# Designing an antibody Fv against a paired amphipathic helix from Cordyceps militaris

The target sequence: MEKQLAEETPGPGFDPAALNGPLSFVLDVQKRLESQPETYQSFLASFQEYQKALASPDASKDKHLAALRTKVVSLLQDHPDLSKEFEQYFAPNK

The starting Fv: VH: EVKLLESGGGLVQPGGSLKLSCAASGFTFDLYYINWVRQAPGKGLEWIGEIDLNTGTTNYTPSLKDKFIISRDNAKNTLYLQMIKVRSEDTALYYCVREFKVLYQFLSWGQGTLVTVSA VL: QAVVTQESALTTSPGETVTLTCRSSTGAGALGYGANWVQEKPDHLFTGLIGGMNHRVPGVPARFSGSLIGDKAALTITGAQTEDEAIYFCALRYGDYVVFGGGTKLTVL

Co-folded model of the target and the binder:
């Protein structure tokens, strides 16, 4: 499991300009939280909850994104660089 | 390198069964679903279902759930699509598709395996 | 059952900007998960392009972009190239299942 995670990370020749920002961010979080699996799973669950909330007929993207931001910032409070990376890719107005 | 390789297709008679395989490598399982998608000759794409590689949870197109069983074998890094009581309309290329589960994004597609249902 | 509708065919020229659309029979609510866009080239070669809140799949050229406009998802090719001649499918998620559109044949002349 851990070995396959490291092998998935793009190699030296990978074009960063072609990267999916949210995918790259989640891979960064996964690597950083290798020793904190409960925190990592809570982080993943927060995104799944966000996506399911957007499927509601009365969904408000900004309100649900603000809720997601609050959860993610709290979960990553010991990793302020990752919280900043989250804001780069999931800003309220994109 | 991410690789998805389907196999197990071939000729099958109506009413028969067939089990397709998807060999998956080059990525960690906890971030992804594998989807099964098919394309009948001269037709568009039809989503069959998905499996969460980490939990084994499956979902299916509602009208197809009695026709297909999606499963996995973690030891072999292989996903399966069991086809039950096949009919002529099940003739198609069958693909496995890697999906980033955080954002429901389709990433990698396999090359497909052909199932032909003929009397 | 939900139906996802795309233009059957579009024609463009090299260097032009072209936009393909994708709409759910159930309205804009089906766009909550965004849309996936997939390219089919001969023979049955499928490549993911766009998905996950309109983000490009790694390796996809920057001329491809996705957006949500009203009740439609859109794929825009800015500066189309001859190799962009292909069939383009969109897919929309309806909670626990996914529906593909019928595909748009893009011709680049």
């Amino acid at each position: 499991m851990e070995k396959q995670l490291a092998e998935e990370t793009p190699g030296p020749g990978f074009d960063p300009a072609a990267l999916n920002g949210p995918l790259s961010f989640v891979l960064d979080v996964q690597k950083r939280l290798e020793s904190q699996p409960e925190t990592y799973q809570s982080f993943l669950a927060s995104f799944q909850e966000y996506q399911k909330a957007l499927a509601s007929p009365d969904a408000s993207k900004d309100k649900h994104l603000a809720a997601l931001r609050t959860k993610v910032v709290s979960l990553l409070q010991d990793h302020p660089d990752l919280s900043k990376e989250f804001e780069q890719y999931f800003a309220p107005n994109k | 390198e991410v690789k998805l390789l389907e196999s197990g297709g071939g000729l099958v008679q109506p009413g028969g069964s067939l089990k397709l395989s998807c060999a998956a490598s080059g990525f960690t399982f906890d971030l992804y679903y594998i989807n099964w998608v098919r394309q009948a000759p001269g037709k568009g794409l039809e989503w069959i279902g998905e499996i969460d590689l980490n939990t084994g949870t499956t979902n299916y197109t509602p009208s197809l759930k009695d026709k297909f069983i999606i499963s996995r074998d973690n030891a072999k890094n292989t996903l399966y699509l069991q086809m039950i009581k096949v009919r002529s309309e099940d003739t198609a290329l069958y693909y496995c598709v890697r999906e980033f589960k955080v954002l429901y994004q389709f990433l990698s597609w396999g090359q497909g395996t052909l199932v032909t249902v003929s009397a | 059952q939900a139906v996802v509708t795309q233009e059957s065919a579009l024609t463009t020229s090299p260097g032009e900007t072209v936009t393909l659309t994708c709409r759910s029979s159930t309205g804009a609510g089906a766009l909550g998960y965004g849309a996936n866009w997939v390219q089919e080239k001969p023979d049955h070669l499928f490549t993911g392009l766009i998905g996950g809140m309109n983000h490009r799949v790694p390796g996809v050229p920057a001329r491809f972009s996705g957006s949500l406009i009203g009740d439609k998802a859109a794929l825009t090719i800015t500066g189309a190239q001859t190799e962009d001649e292909a069939i383009y499918f969109c897919a929309l998620r309806y909670g626990d299942y996914v529906v593909f559109g019928g595909g748009t044949k893009l011709t680049v002349l």

The site is a largely helical surface where the target's nonpolar Pro22, Leu23, Val26, Leu44, Phe47 and Phe90 lie among polar residues such as Gln30, Gln48 and Gln51. Antibody residues are marked VH or VL and numbered sequentially along each chain; unmarked residues are the target's. Every structure here, and every gain, loss or tie, is computed rather than measured.

## 1. What happens with VH Leu103 to Thr and VL Met53 to Ser?

The mutant ranks about level with the starting design, which remains the current lead. VH Leu103 rests against Pro22, and VL Met53 against Phe90. Smaller polar side chains should cover these residues less well, but the mutant has no reliable pose to explain the tie.

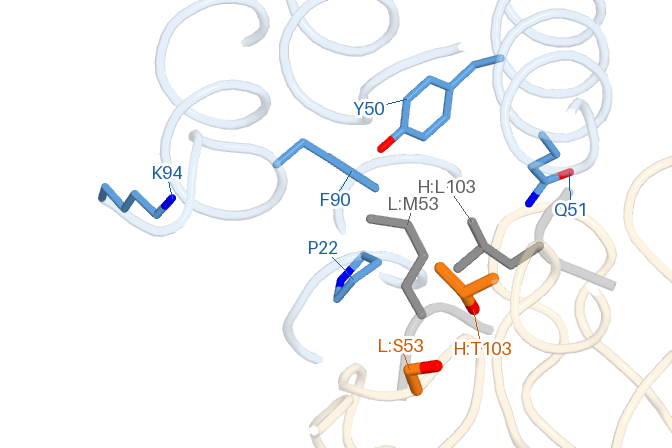
VH Leu103 to Thr and VL Met53 to Ser near Pro22 and Phe90, with old side chains gray, new ones orange and target residues blue. Only one of the repeated predictions is pictured each time, with dashes for its possible hydrogen bonds; the discussion ignores those that don't recur across predictions.

## 2. How do VH Val102 to Gln and VH Tyr104 to Phe fare?

Predicted affinity is lower. VH Val102 sits against Val26 and Phe47, while VH Tyr104 hydrogen-bonds to Gln48. The mutant's pose is uncertain, but putting an amide in a greasy spot or removing the tyrosine hydroxyl could each be costly.

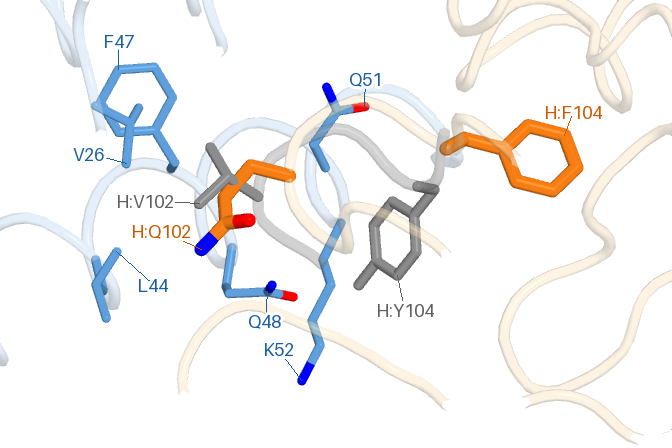
VH Val102 to Gln and VH Tyr104 to Phe, overlaid on the earlier pose near Val26, Phe47 and Gln48.

## 3. What about VH Thr28 to Tyr with VL His55 to Thr?

This pair is predicted to diminish binding. VH Thr28 meets Gln4, and VL His55 lies against Pro22. Tyrosine may be too bulky, or threonine too short to replace the ring; without a dependable pose, both are guesses.

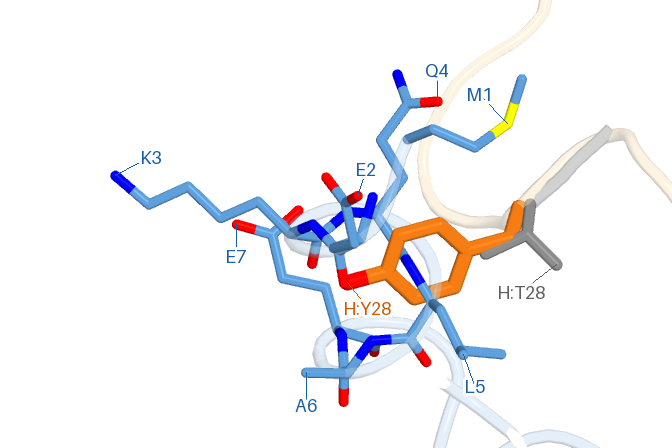
VH Thr28 to Tyr, overlaid on the earlier pose beside Gln4 and Leu5.

## 4. What comes of VH Thr28 to Leu and VH Val102 to Leu?

The mutant ranks worse. Its placement is unresolved, but leucine keeps VH position 102 nonpolar, so the space by Val26 and Phe47 may favor valine's compact shape. Losing the threonine beside Gln4 could equally be responsible.

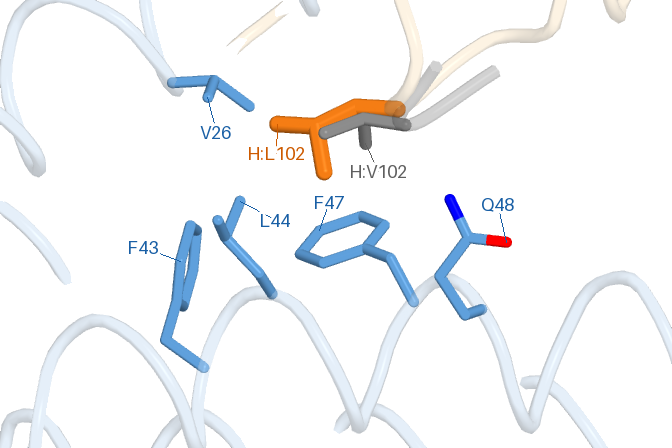
VH Val102 to Leu, overlaid on the earlier pose near Val26 and Phe47.

## 5. What do VH Leu31 to Ile and VL Gly32 to Tyr do?

Predicted affinity is higher, and this mutant becomes the current lead. VH Ile31 keeps leucine's contacts with Val26 and Leu44 but leaves polar Gln30. VL Tyr32 grazes Leu54 and Ala59, where glycine grazed Gln51 and Leu54.

The pose shifts: VH Phe100 reaches Pro22, the VH Val102 backbone hydrogen-bonds to Gln51, and VL Tyr33 bonds to the Gln51 backbone. The gain may come from this reseating, which cannot be assigned to either change alone.

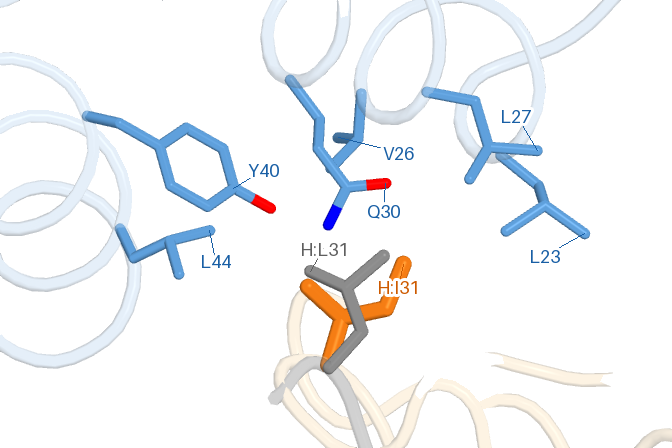
VH Leu31 to Ile among Val26, Gln30 and Leu44.

## 6. Where do VH Tyr104 to Phe and VL Tyr94 to Ser leave the design?

It ranks far worse. In the current lead, VH Tyr104 leans on Gln51 and VL Tyr94 has no lasting target contact. The mutant cannot be placed reliably, and these contacts do not explain so large a drop. VL Tyr94 may support the antibody's own loops.

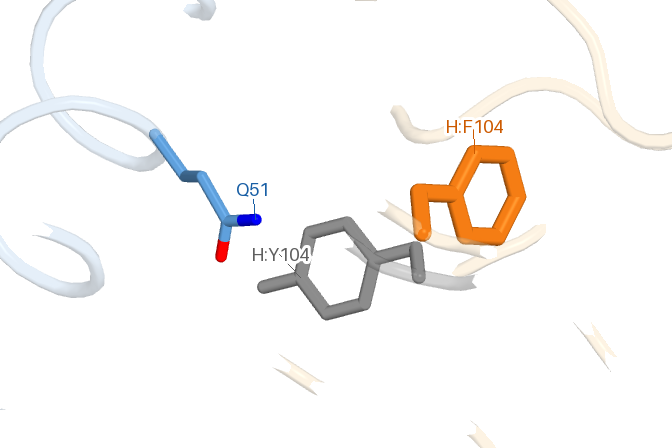
VH Tyr104 to Phe beside Gln51.

## 7. What is the effect of VH Tyr32 to Leu and VH Phe100 to Tyr?

They are predicted to diminish binding. VH Tyr32 brushes Leu23 and Leu27, while VH Phe100 nestles against Pro22, Leu23 and Val26. No trustworthy pose emerges, but a hydroxyl could be hard to accommodate in that nonpolar patch, and losing the VH Tyr32 ring may also matter.

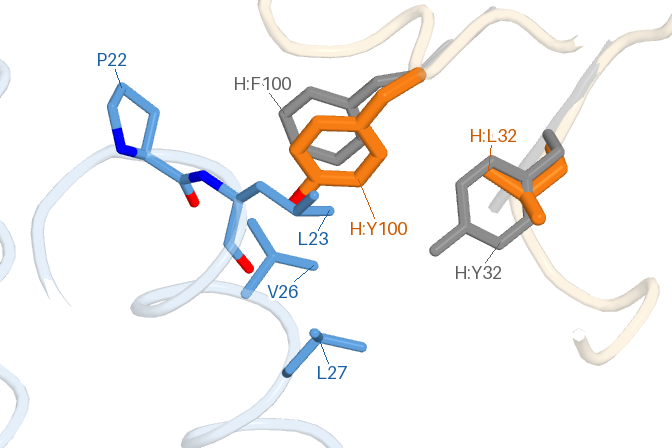
VH Phe100 to Tyr and VH Tyr32 to Leu, overlaid on the earlier pose near Pro22, Leu23, Val26 and Leu27.

## 8. How does VH Leu103 to Gln with VH Tyr104 to Ile compare?

Predicted affinity is lower. VH Gln103 keeps Pro22 but loses leucine's contact with Phe90, and VH Ile104 lets go of Gln51. The shifted pose also loses VH Ile31's contact with Leu44 and the backbone hydrogen bonds gained in mutant 5. New contacts with Gln41, Gln51 and Lys61 apparently do not compensate.

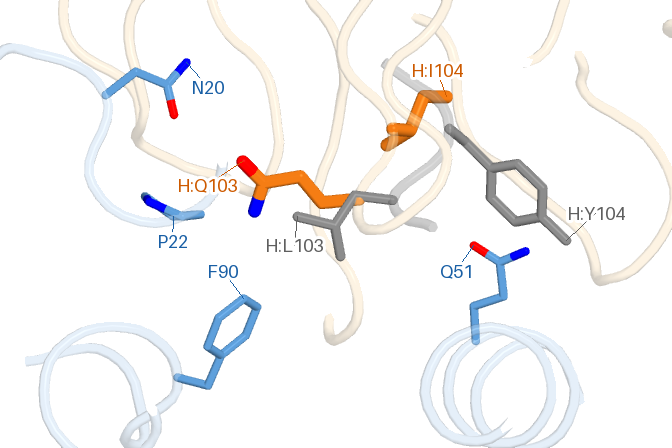
VH Leu103 to Gln and VH Tyr104 to Ile near Pro22, Gln51 and Phe90.

## 9. What follows from VH Tyr104 to Phe and VL Ala35 to Pro?

The ranking is essentially unchanged, so the current lead stays. VH Phe104 only skims Gln51, and VL position 35 makes no steady target contact before or after. A shift adds hydrogen bonds from VH Tyr33 to Gln48 and VH Asn54 to Gln41, perhaps offsetting the looser fit. Since phenylalanine is tolerated here, suspicion for mutant 6 leans toward VL Tyr94 to Ser.

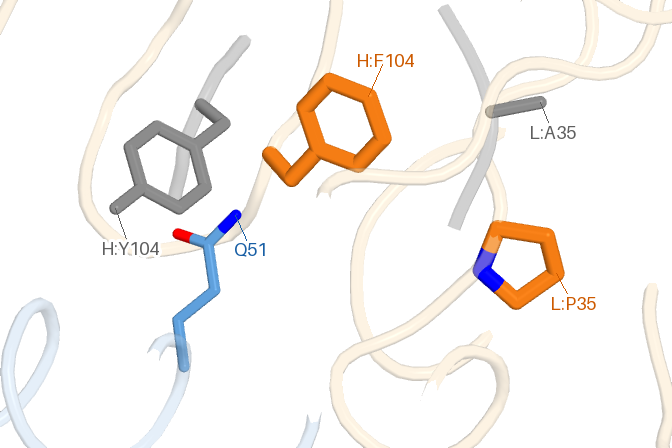
VH Tyr104 to Phe and VL Ala35 to Pro, shown with Gln51.

## 10. What happens with VH Asp30 to His and VH Leu103 to Tyr?

Predicted affinity is much lower. VH Asp30 hydrogen-bonds to Gln30 and Tyr40, and VH Leu103 touches Pro22 and Phe90. Histidine may not reproduce the carboxylate's bonds, and tyrosine may crowd its neighbors, though the pose is too uncertain to tell.

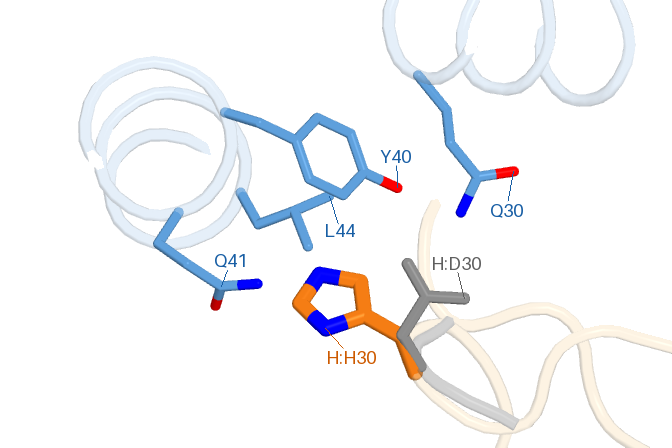
VH Asp30 to His, overlaid on the earlier pose near Gln30 and Tyr40.

## 11. How do VH Asn54 to Lys and VH Tyr104 to Arg fare?

The pair is predicted to boost binding and joins the current lead. Local contacts hardly differ: VH Lys54 brushes Gln41 as asparagine did, and VH Arg104 lies along Gln51 as tyrosine did. Long, flexible, charged side chains may suit these polar neighbors. The pose also shifts, bringing VL Thr47 onto Gly11, VL Leu49 onto Pro12 and VL Pro58 onto Leu23, which could account for the gain.

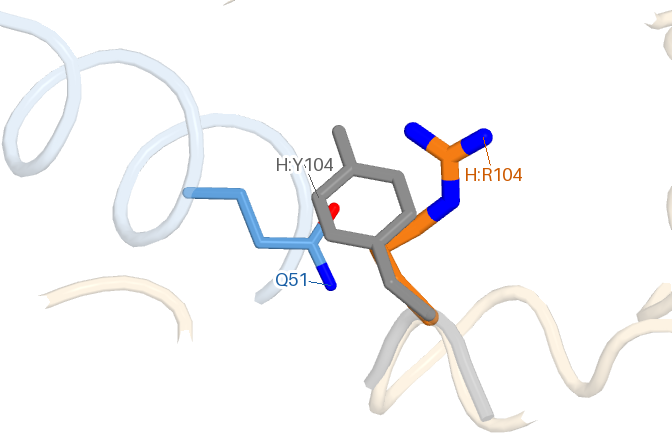
VH Tyr104 to Arg beside Gln51.

## 12. What about VH Arg104 to Gln and VH Leu107 to Gly?

The mutant ranks far worse. It binds in a different modelled pose, with VH Gln104 against Leu23 instead of Gln51. VH Gly107 loses leucine's light touch on Leu23. Glycine may loosen the CDR-H3 loop, but the loss of arginine could contribute too.

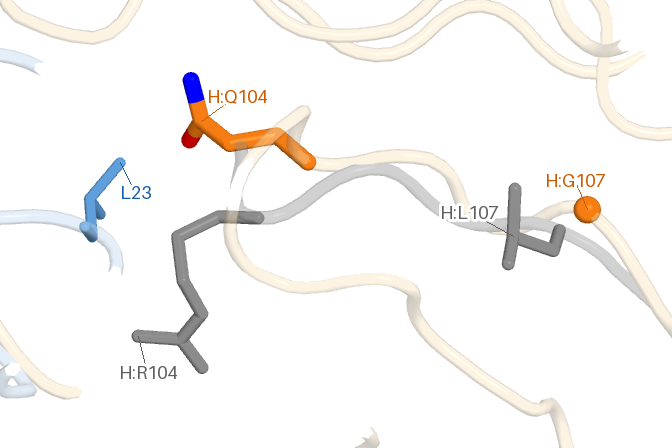
VH Arg104 to Gln and VH Leu107 to Gly near Leu23, with the old binder overlaid on the new pose.

## 13. What do VL Gly29 to Ala and VL Met53 to Asp do?

Predicted affinity is higher, and both changes are carried forward. VL Asp53 trades methionine's contact with Phe90 for a salt bridge to Lys61. VL Ala29 just reaches Pro57, where glycine had no steady contact. The charge pair is the likelier cause, although it is not tested alone. The gain comes despite VH Glu1 now lying near the like-charged Glu7.

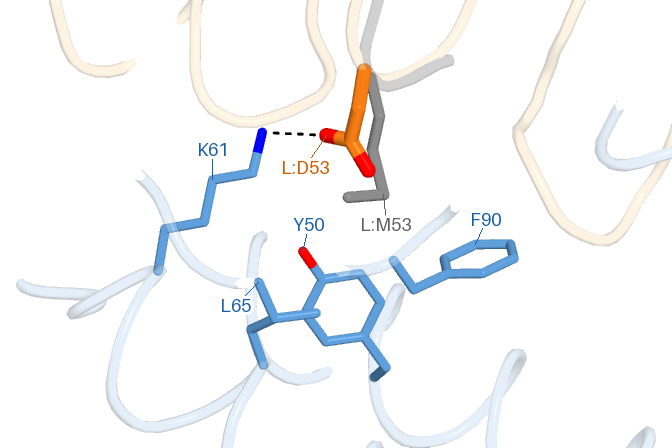
VL Met53 to Asp near Lys61 and Phe90.

## 14. What comes of VH Tyr33 to Glu and VH Leu107 to Asp?

Predicted binding falls sharply. VH Tyr33 only grazes Gln48, and VH Leu107 only grazes Leu23, so lost contacts explain little. The mutant has no dependable pose, but the acids may be poorly solvated or may unsettle the antibody's loops.

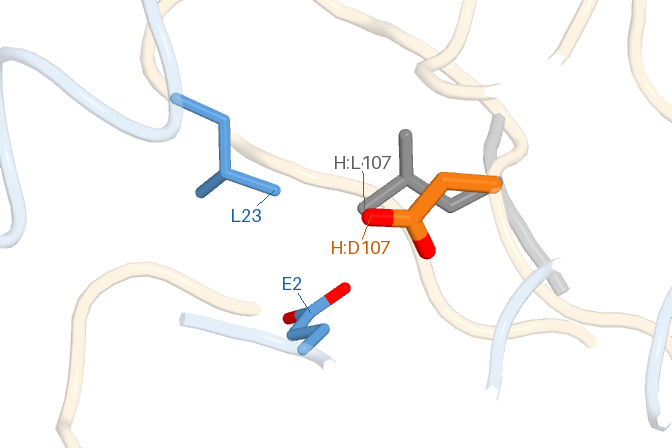
VH Leu107 to Asp, overlaid on the earlier pose near Glu2 and Leu23.

## 15. How does VH Arg104 to Tyr with VL Pro58 to Leu compare?

It ranks far worse. VH Arg104 lies against Gln51, and VL Pro58 fits among Leu5, Leu19 and Leu23. Tyrosine served at VH position 104 in earlier leads, so losing the compact, rigid proline may be the larger problem. The changes are not separated, however, and the pose is uncertain.

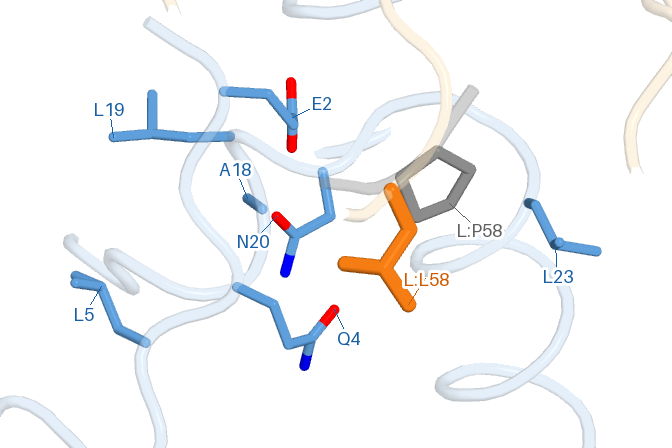
VL Pro58 to Leu near Leu5, Leu19 and Leu23.

## Which design ranks best overall?

Mutant 13 does, ranking far better than the start with a confidently predicted interface. It carries VH Ile31, Lys54 and Arg104, and VL Ala29, Tyr32 and Asp53.

Its sequence: VH: EVKLLESGGGLVQPGGSLKLSCAASGFTFDIYYINWVRQAPGKGLEWIGEIDLKTGTTNYTPSLKDKFIISRDNAKNTLYLQMIKVRSEDTALYYCVREFKVLRQFLSWGQGTLVTVSA VL: QAVVTQESALTTSPGETVTLTCRSSTGAAALYYGANWVQEKPDHLFTGLIGGDNHRVPGVPARFSGSLIGDKAALTITGAQTEDEAIYFCALRYGDYVVFGGGTKLTVL

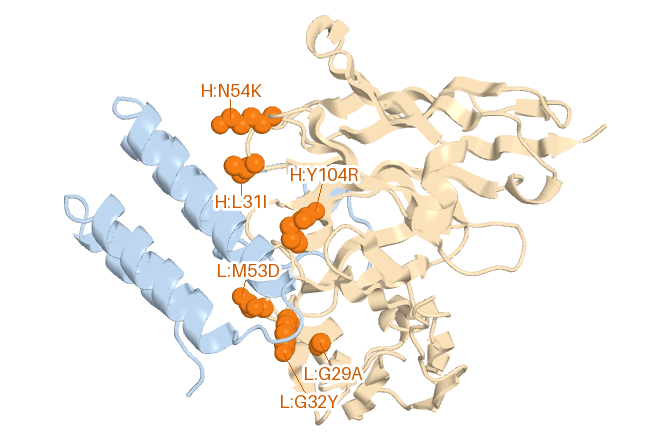
The final complex, with the target pale blue, the Fv pale orange and side chains that differ from the start as orange spheres.

## What does this target want from a binder?

The predictions favor a snug nonpolar center: VH Ile31, Phe100, Val102 and Leu103 covering Pro22, Leu23, Val26, Leu44, Phe47 and Phe90. Beside it, VL Tyr32 and Tyr33 cover Leu54 and its neighbors, VL His55 meets Pro22, and VL Pro58 fits the leucine cluster. The VL framework holds the loop around Gly11 and Pro12.

At the edges, they favor matched polar partners: VH Asp30 for Gln30, VH Lys54 for Gln41 (hydrogen-bonded in the final model), a long side chain such as VH Arg104 along Gln51, and an acid at VL position 53 for Lys61.

Because changes come in pairs, the cautions are tentative. The predictions disfavor enlarging VH Phe100, Val102 or Leu103, adding polar groups to that center, and replacing VH Asp30 or VL Pro58. They also argue for keeping VH Tyr33, VH Leu107 and VL Tyr94, which have little or no target contact yet are replaced in mutants that rank far worse.